# Reshaping a nanobody against a bacterial HIT domain-containing protein

A loop proline, surrounded by aromatic side chains of the starting nanobody, marks this site on the target, a bacterial HIT domain-containing protein. All structures and binding outcomes here are computed predictions, and none has been measured.

Target sequence: MTDCVFCRIIATELPADVVAEDDEFLAFRDVQPRAKTHVLIVPKLHVDNLDGWLASGGSSDRMLTFVTTIAAQEGVSGRYRLITNVGEDAGQTVPHLHWHVLAGPRLPGF

Starting nanobody: QVQLVESGGRLVQTGGSLRLSCAASGDTSSSSYDGWFRQAPGKEREFVAAINRKGGRIYYADSVAGRFTISRDNAKNTVALQMNSLKPEDTAIYYCAAMRYVNGRWKADYWGQGTQVTVSS

A model of the two together, with the target as the first chain:
């Protein structure tokens, strides 16, 4: 818990540019944005990744609803990329489930 | 057009208390936080406290944590700073600000005019 940078942001131990939250989720801007819009969305519950989220019994409808709310708030409804990396081989560097909401005129290839 | 207007600065004795208020008008939606900076004589402006407009998250500078309390009244669009256990080191001009947390630091997008707080020995 205290080793996780996202848990520390959630617990207000570290500052972040928080743009929205509810009782289950937090949205904040990535410190090294890869696009004009780059928002990170995390559950407040610490789970390592999407597999862990499903094992915990969390509501994926609630999570994805929060994502689309953030996209609307950012003015990018219908024109964003949503990514979560599962595991180190897929590029996950923080072992706390997070989604990237990316939008802009020239998103990186995948 | 953004306008931030502070009030409440005055002279108080060490150990005393003081409440600052800031009324905001105009569109500050590009900044996620309201809060306060201060500038002591001969020093740069420094962050004091921030409160997130949506989630109510609160951050304090280490030098004021436990003594100052920031709050927001959404109906009145005002931000307050309750300052308790004041020390001479708290003497400064206090600025209301609309701000963001960017690159590891608090960055103000809009500033008020400032209100003087003087803490006497």
């Amino acid at each position: 818990m205290t080793d996780c940078v996202f848990c520390r942001i959630i617990a207000t131990e570290l500052p972040a540019d928080v743009v929205a939250e509810d009782d289950e989720f937090l949205a904040f801007r990535d410190v090294q944005p890869r696009a004009k819009t780059h928002v990170l969305i995390v559950p407040k519950l610490h789970v390592d990744n999407l597999d862990g989220w499903l094992a915990s019994g969390g509501s994926s409808d609630r999570m994805l609803t929060f994502v689309t709310t953030i996209a609307a708030q950012e003015g990018v409804s219908g024109r964003y990329r949503l990514i979560t990396n599962v595991g180190e081989d897929a590029g996950q560097t923080v072992p706390h489930l997070h989604w990237h909401v990316l939008a802009g005129p020239r998103l990186p290839g995948f | 057009q953004v306008q931030l207007v502070e009030s409440g600065g005055r002279l108080v004795q060490t150990g005393g208390s003081l409440r600052l208020s800031c009324a905001a008008s105009g569109d500050t939606s590009s900044s996620s936080y309201d809060g306060w900076f201060r500038q002591a004589p001969g020093k740069e402006r420094e962050f004091v406290a921030a409160i997130n407009r949506k989630g109510g998250r609160i951050y304090y500078a280490d030098s004021v944590a436990g003594r100052f309390t920031i709050s927001r009244d959404n109906a009145k669009n005002t931000v307050a700073l309750q300052m308790n256990s004041l020390k001479p080191e708290d003497t400064a001009i206090y600025y209301c600000a609309a701000m963001r947390y960017v690159n590891g630091r608090w960055k103000a997008d809009y500033w008020g005019q400032g209100t003087q707080v003087t803490v006497s020995s």

Numbering runs sequentially along each chain, without an antibody scheme. Residues belong to the nanobody unless identified as the target's.

The proline is target P15, met by Y59 of CDR2 and by Y101 and W106 of CDR3. In CDR1, S32 hydrogen-bonds to target D17, and Y33 to the backbone of target A16. In CDR2, N52 bonds to the backbone of target V18, while R57 reaches a short target helix and forms a salt bridge with target E21. This nanobody is the first working design, the best so far, from which each mutant is made.

## G55E and Y59S

Problem: Is G55E with Y59S a predicted upgrade for binding?

Solution: No, it is a large downgrade. In CDR2, G55 grazes target E21 and Y59 rests against target T12 and P15, but the mutant cannot be placed reliably. Repulsion between glutamates or loss of the ring could be responsible.

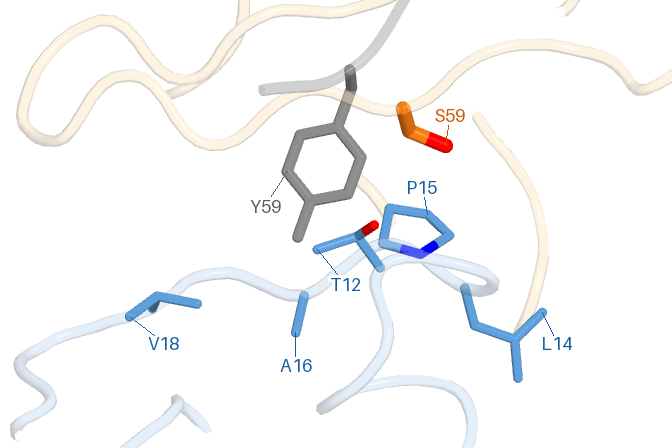
Y59S beside target T12, L14, P15, A16 and V18, with the old side chain gray, the new one orange and target residues blue. The close-ups each come from a single predicted structure, whose polar contacts are dashed; the discussion ignores those that don't recur across predictions.

## I58V and Y101M

Problem: Which direction does predicted binding move with I58V and Y101M?

Solution: Sharply downward. I58 in CDR2 only brushes target T12, whereas Y101 covers target P15 and A16. No dependable pose emerges afterward. Flexible methionine may replace the ring poorly, though neither substitution is isolated.

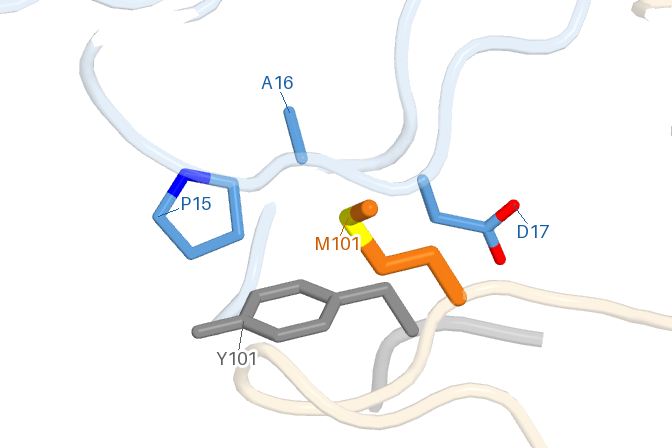
Y101M beside target P15, A16 and D17.

## I58K and G104Y

Problem: Would adopting I58K and G104Y improve modelled binding?

Solution: Yes, it is an improvement, and both enter the working design. K58 skims target T12, as isoleucine does. In CDR3, G104 has no lasting contact, but Y104 lies against target V31 and Q32. Y33 and Y101 also gain packing against target D17, and Y33 bonds to the backbone of target V18. The added ring plausibly widens the interface, but the gain belongs to the pair.

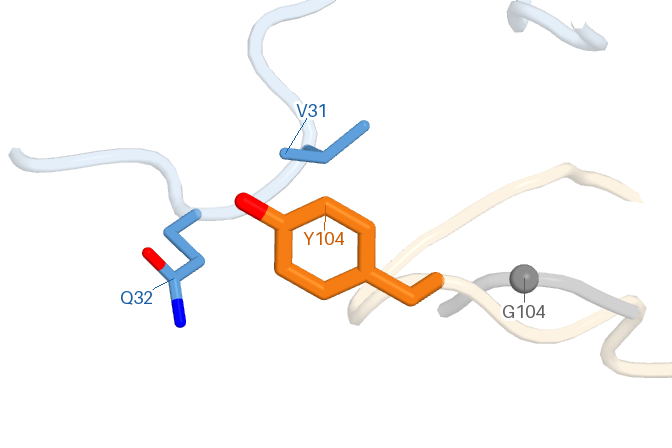
G104Y beside target V31 and Q32.

## Y101S and N103W

Problem: Are Y101S and N103W bad news for predicted binding?

Solution: Yes, it suffers badly. Y101 spans target P15, A16, D17 and V31, and its CDR3 neighbor N103 shares a backbone hydrogen bond with target V31. The mutant finds no convincing pose. Serine may cover too little surface, or tryptophan may crowd the loop.

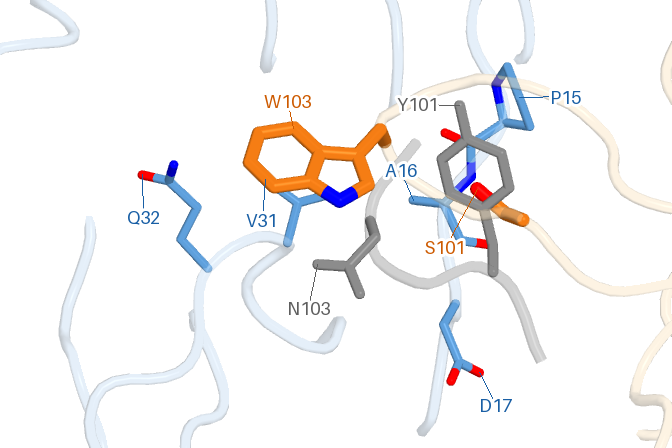
Y101S and N103W beside target P15, A16, D17, V31 and Q32.

## S32V

Problem: Is S32V an upgrade over the working design?

Solution: No, it is a steep downgrade in predicted binding. Serine's hydrogen bond to target D17 gives way to simple packing. Y33 loses its bond to target V18, and Y101 trades packing against target D17 for a backbone hydrogen bond. The aspartate probably prefers a hydroxyl partner to valine's methyl groups.

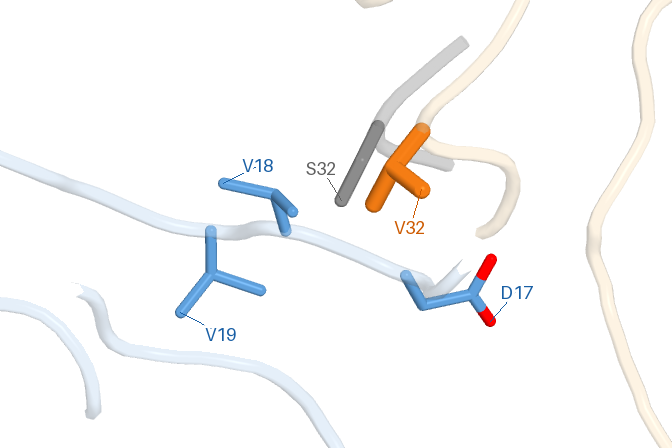
S32V beside target D17, V18 and V19.

## Y101P

Problem: Which way does computed binding move with Y101P?

Solution: It stays about flat, so the working design keeps tyrosine. Proline retains target P15, A16 and D17 but lets go of target V31. Elsewhere, Y104 gains target V5, Y33 and R57 lose hydrogen bonds to target V18 and T12 respectively, and K54 approaches the like-charged target R29. Gains and losses may cancel, and an aromatic ring appears dispensable here.

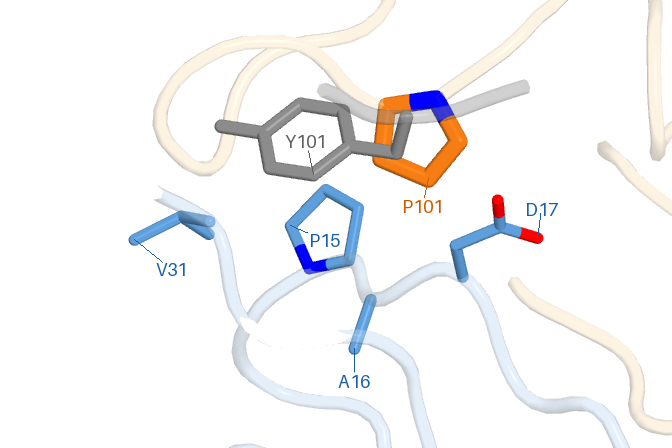
Y101P beside target P15, A16, D17 and V31.

## Y59T

Problem: Would switching to the Y59T mutant improve predicted binding?

Solution: No, it is a major setback. Tyrosine lies across target T12 and P15, while threonine scarcely reaches the proline. Aromatic faces stack well against proline rings, and a hydroxyl on a short side chain seems no substitute.

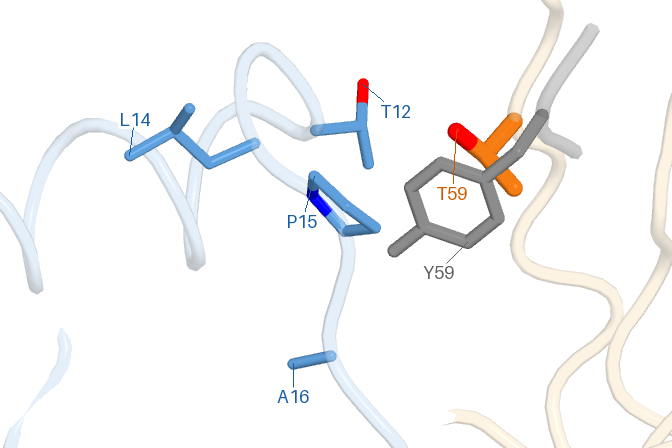
Y59T beside target T12, L14, P15 and A16.

## Y33W

Problem: Is Y33W bad news for binding?

Solution: Yes, binding is predicted to suffer greatly. Y33 bonds to the backbone of target A16 and V18 and leans on target D17, whereas the mutant has no trustworthy placement. Tryptophan is bulkier and lacks the hydroxyl, so it probably cannot reproduce that fit.

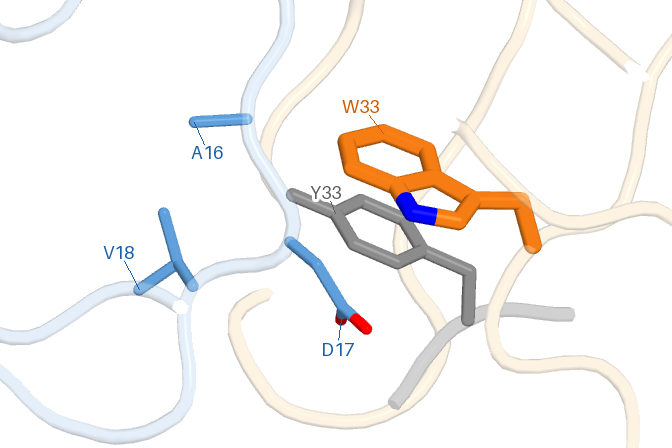
Y33W beside target A16, D17 and V18.

## N103R and Y104G

Problem: Is N103R with Y104G a predicted upgrade?

Solution: No, it is a downgrade. R103 only grazes target V31, without the backbone bond of N103, and G104 gives up tyrosine's packing against target V31 and Q32. Y101 also loses target D17. Either substitution could loosen this edge of the interface.

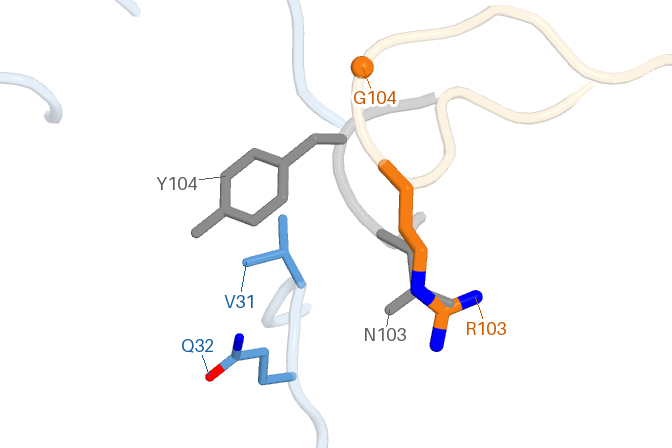
N103R and Y104G beside target V31 and Q32.

## R100H and Y104R

Problem: Where does modelled binding go with R100H and Y104R?

Solution: Far downward. Position 100 in CDR3 just brushes target D17 with either residue, but R104 keeps none of tyrosine's steady contact with target V31 and Q32. A flexible, charged chain may suit that patch poorly, although R100H could also contribute.

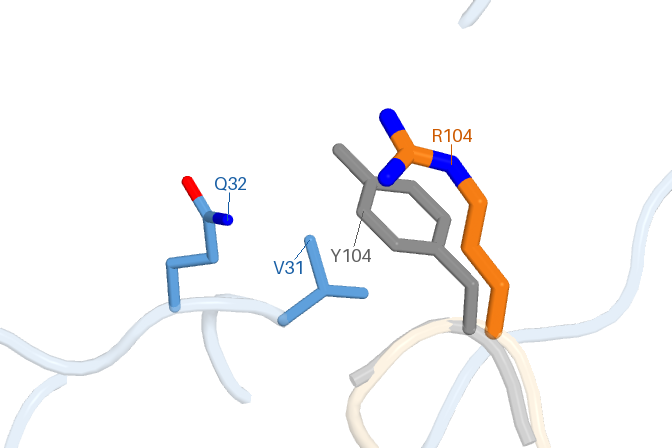
Y104R beside target V31 and Q32.

## Y101V

Problem: Would swapping the working design for the Y101V mutant improve predicted binding?

Solution: Yes, it is an improvement, and V101 is carried forward. Valine keeps target P15 and A16 while releasing target D17 and V31. Y104 gains target V5 and I9, and R57 packs against target T12 instead of hydrogen-bonding to it. Y33 loses its packing against target D17, and N103 its bond to target V31. A compact side chain may let CDR3 settle against more nonpolar surface, outweighing those losses.

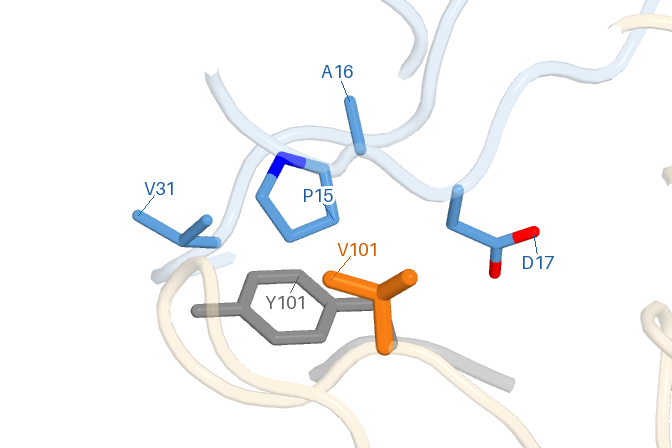
Y101V beside target P15, A16, D17 and V31.

## Y59F

Problem: Does Y59F spell trouble for computed binding?

Solution: Yes, it suffers. Both rings rest against target T12 and P15, so the contacts do not explain the drop. The missing hydroxyl may help orient the ring or suit its polar surroundings.

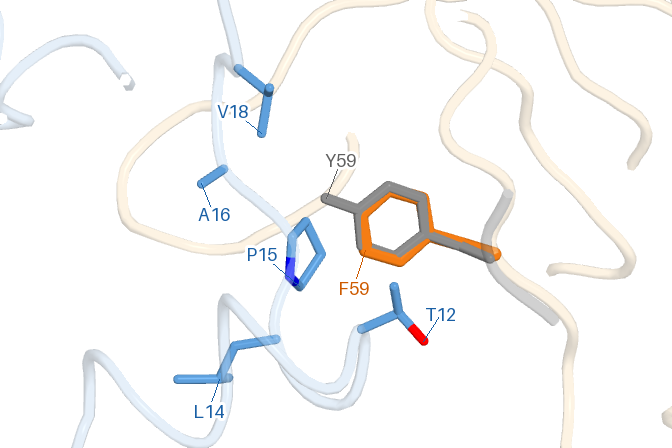
Y59F beside target T12, L14, P15, A16 and V18.

## N52L

Problem: Is N52L an upgrade for predicted binding?

Solution: Yes, it is an upgrade, and L52 joins the working design. Asparagine's hydrogen bond to the backbone of target V18 is replaced by packing against that valine, and R57 gains packing against target E21. Burying nonpolar surface here may be worth more than a hydrogen bond that competes with water.

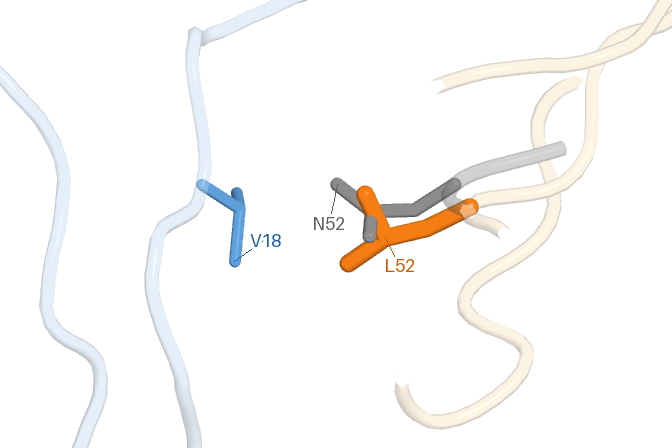
N52L beside target V18.

## R57K

Problem: Which direction does predicted binding take with R57K?

Solution: Steeply downward. Arginine bonds to the backbone of target I9 and I10 in the helix and fits against target I10, T12, V18, E21 and L26, despite the nearby positive charge of target K44. Lysine keeps only the packing against target T12 and the salt bridge to target E21. Charge alone seems insufficient without arginine's flat guanidinium group, which can donate hydrogen bonds in several directions.

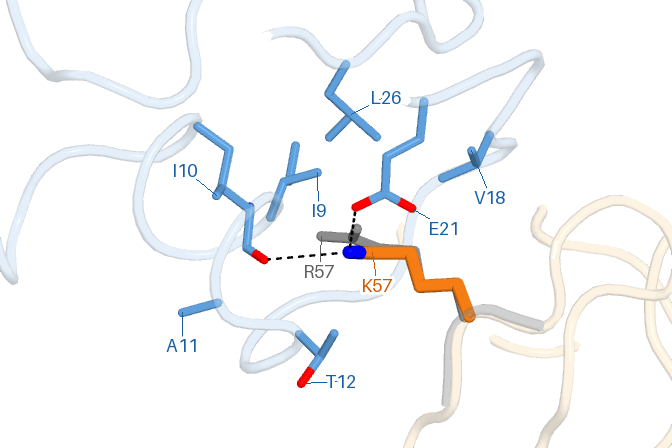
R57K beside target I9, I10, A11, T12, V18, E21 and L26.

## V101I

Problem: Would taking on V101I improve modelled binding?

Solution: No, it is a large setback. Isoleucine meets target P15 and A16 just as valine does, though R57 loses its packing against target E21. These contacts hardly explain so large a drop. Since the bigger tyrosine is tolerated in earlier designs, shape may matter more than size.

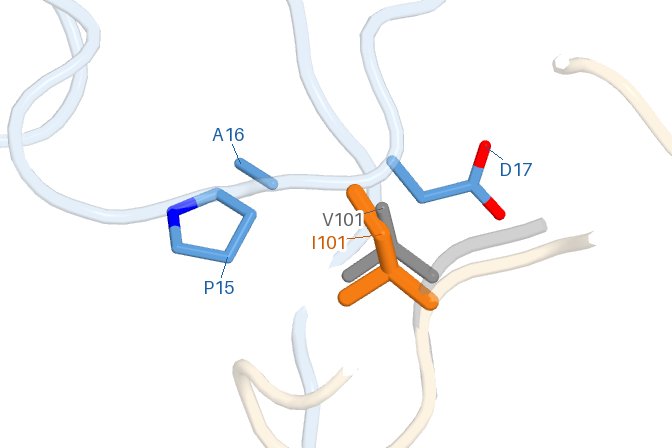
V101I beside target P15, A16 and D17.

## Y33D

Problem: Is Y33D bad news for predicted binding?

Solution: Yes, it suffers heavily. Tyrosine's bond to the backbone of target A16 disappears, aspartate finds no stable partner, and R57 loses packing against target E21. Aspartate is probably too short, and its charge may be unwelcome near target D17.

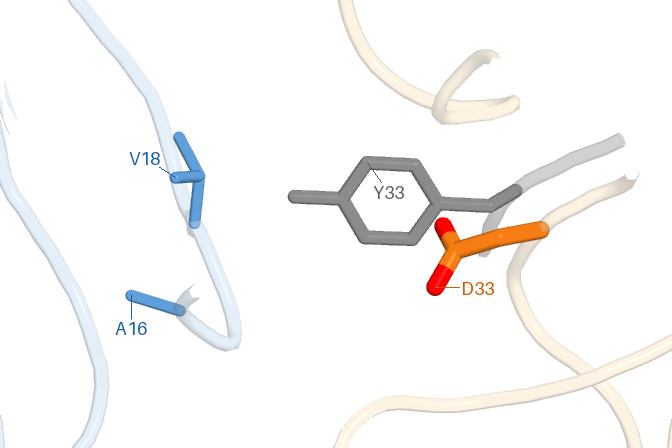
Y33D beside target A16 and V18.

## L52E and R57K

Problem: Is L52E with R57K an upgrade over the working design?

Solution: No, it is a severe downgrade in computed binding. E52 loses leucine's hold on target V18, and K57 merely grazes that valine in place of arginine's network. The nanobody shifts, bringing Y59, Y60 and D62 to target L14, T12 and E13 respectively, while Y33 and V101 lose target A16 and Y104 loses target L14. R57K is very costly alone, so the share due to L52E is unclear.

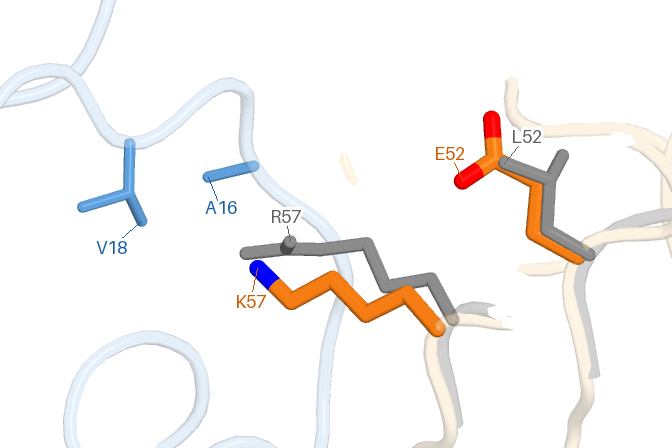
R57K and L52E beside target A16 and V18, with the old binder laid onto the new pose.

## Y104G

Problem: Which way does predicted binding move with Y104G?

Solution: Far downward. In the current working design, Y104 lies against target L14 and V31, whereas glycine only brushes target P15. This substitution isolates the value of the tyrosine, which probably comes from covering nonpolar surface. Glycine may also make CDR3 more flexible.

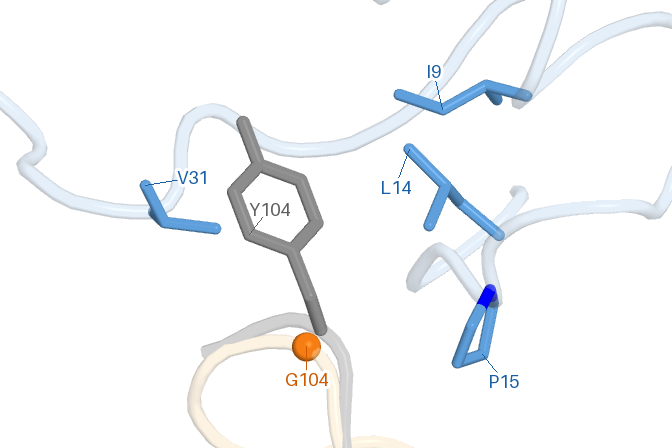
Y104G beside target I9, L14, P15 and V31.

## What this target wants from a binder

The best design carries N52L, I58K, Y101V and G104Y. Its predicted binding is far better than that of the starting nanobody, and its interface is modelled with confidence.

Final sequence: QVQLVESGGRLVQTGGSLRLSCAASGDTSSSSYDGWFRQAPGKEREFVAAILRKGGRKYYADSVAGRFTISRDNAKNTVALQMNSLKPEDTAIYYCAAMRVVNYRWKADYWGQGTQVTVSS

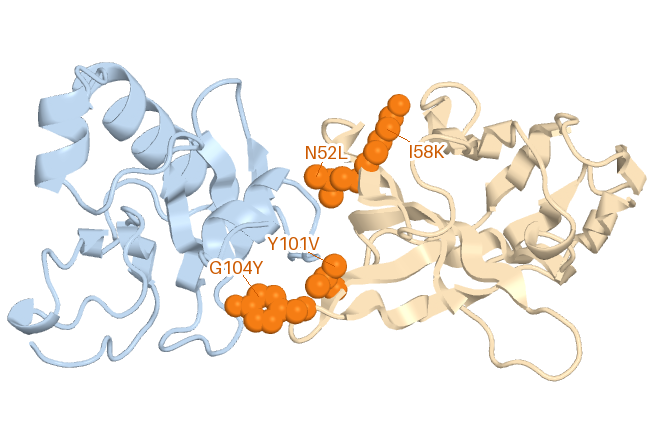
The whole final complex, with the target pale blue, the binder pale orange and side chains that differ from the start as orange spheres.

The predictions favor arginine at 57, linking the target's helix backbone to target E21, with leucine at 52 against target V18. Around target P15, they favor tyrosine at 59 and compact valine at 101, alongside W106, which is never varied. Tyrosine at 104 extends the interface to target L14 and V31. In CDR1, they favor serine at 32 near target D17 and tyrosine at 33 reaching the backbone of target A16. K58 is retained, but its own contribution is untested.

The predictions disfavor removing the rings at 59 or 104, putting valine at 32, and replacing Y33 with a bulkier or acidic residue. Even conservative substitutions call for caution, since R57K, V101I and Y59F all lower predicted binding.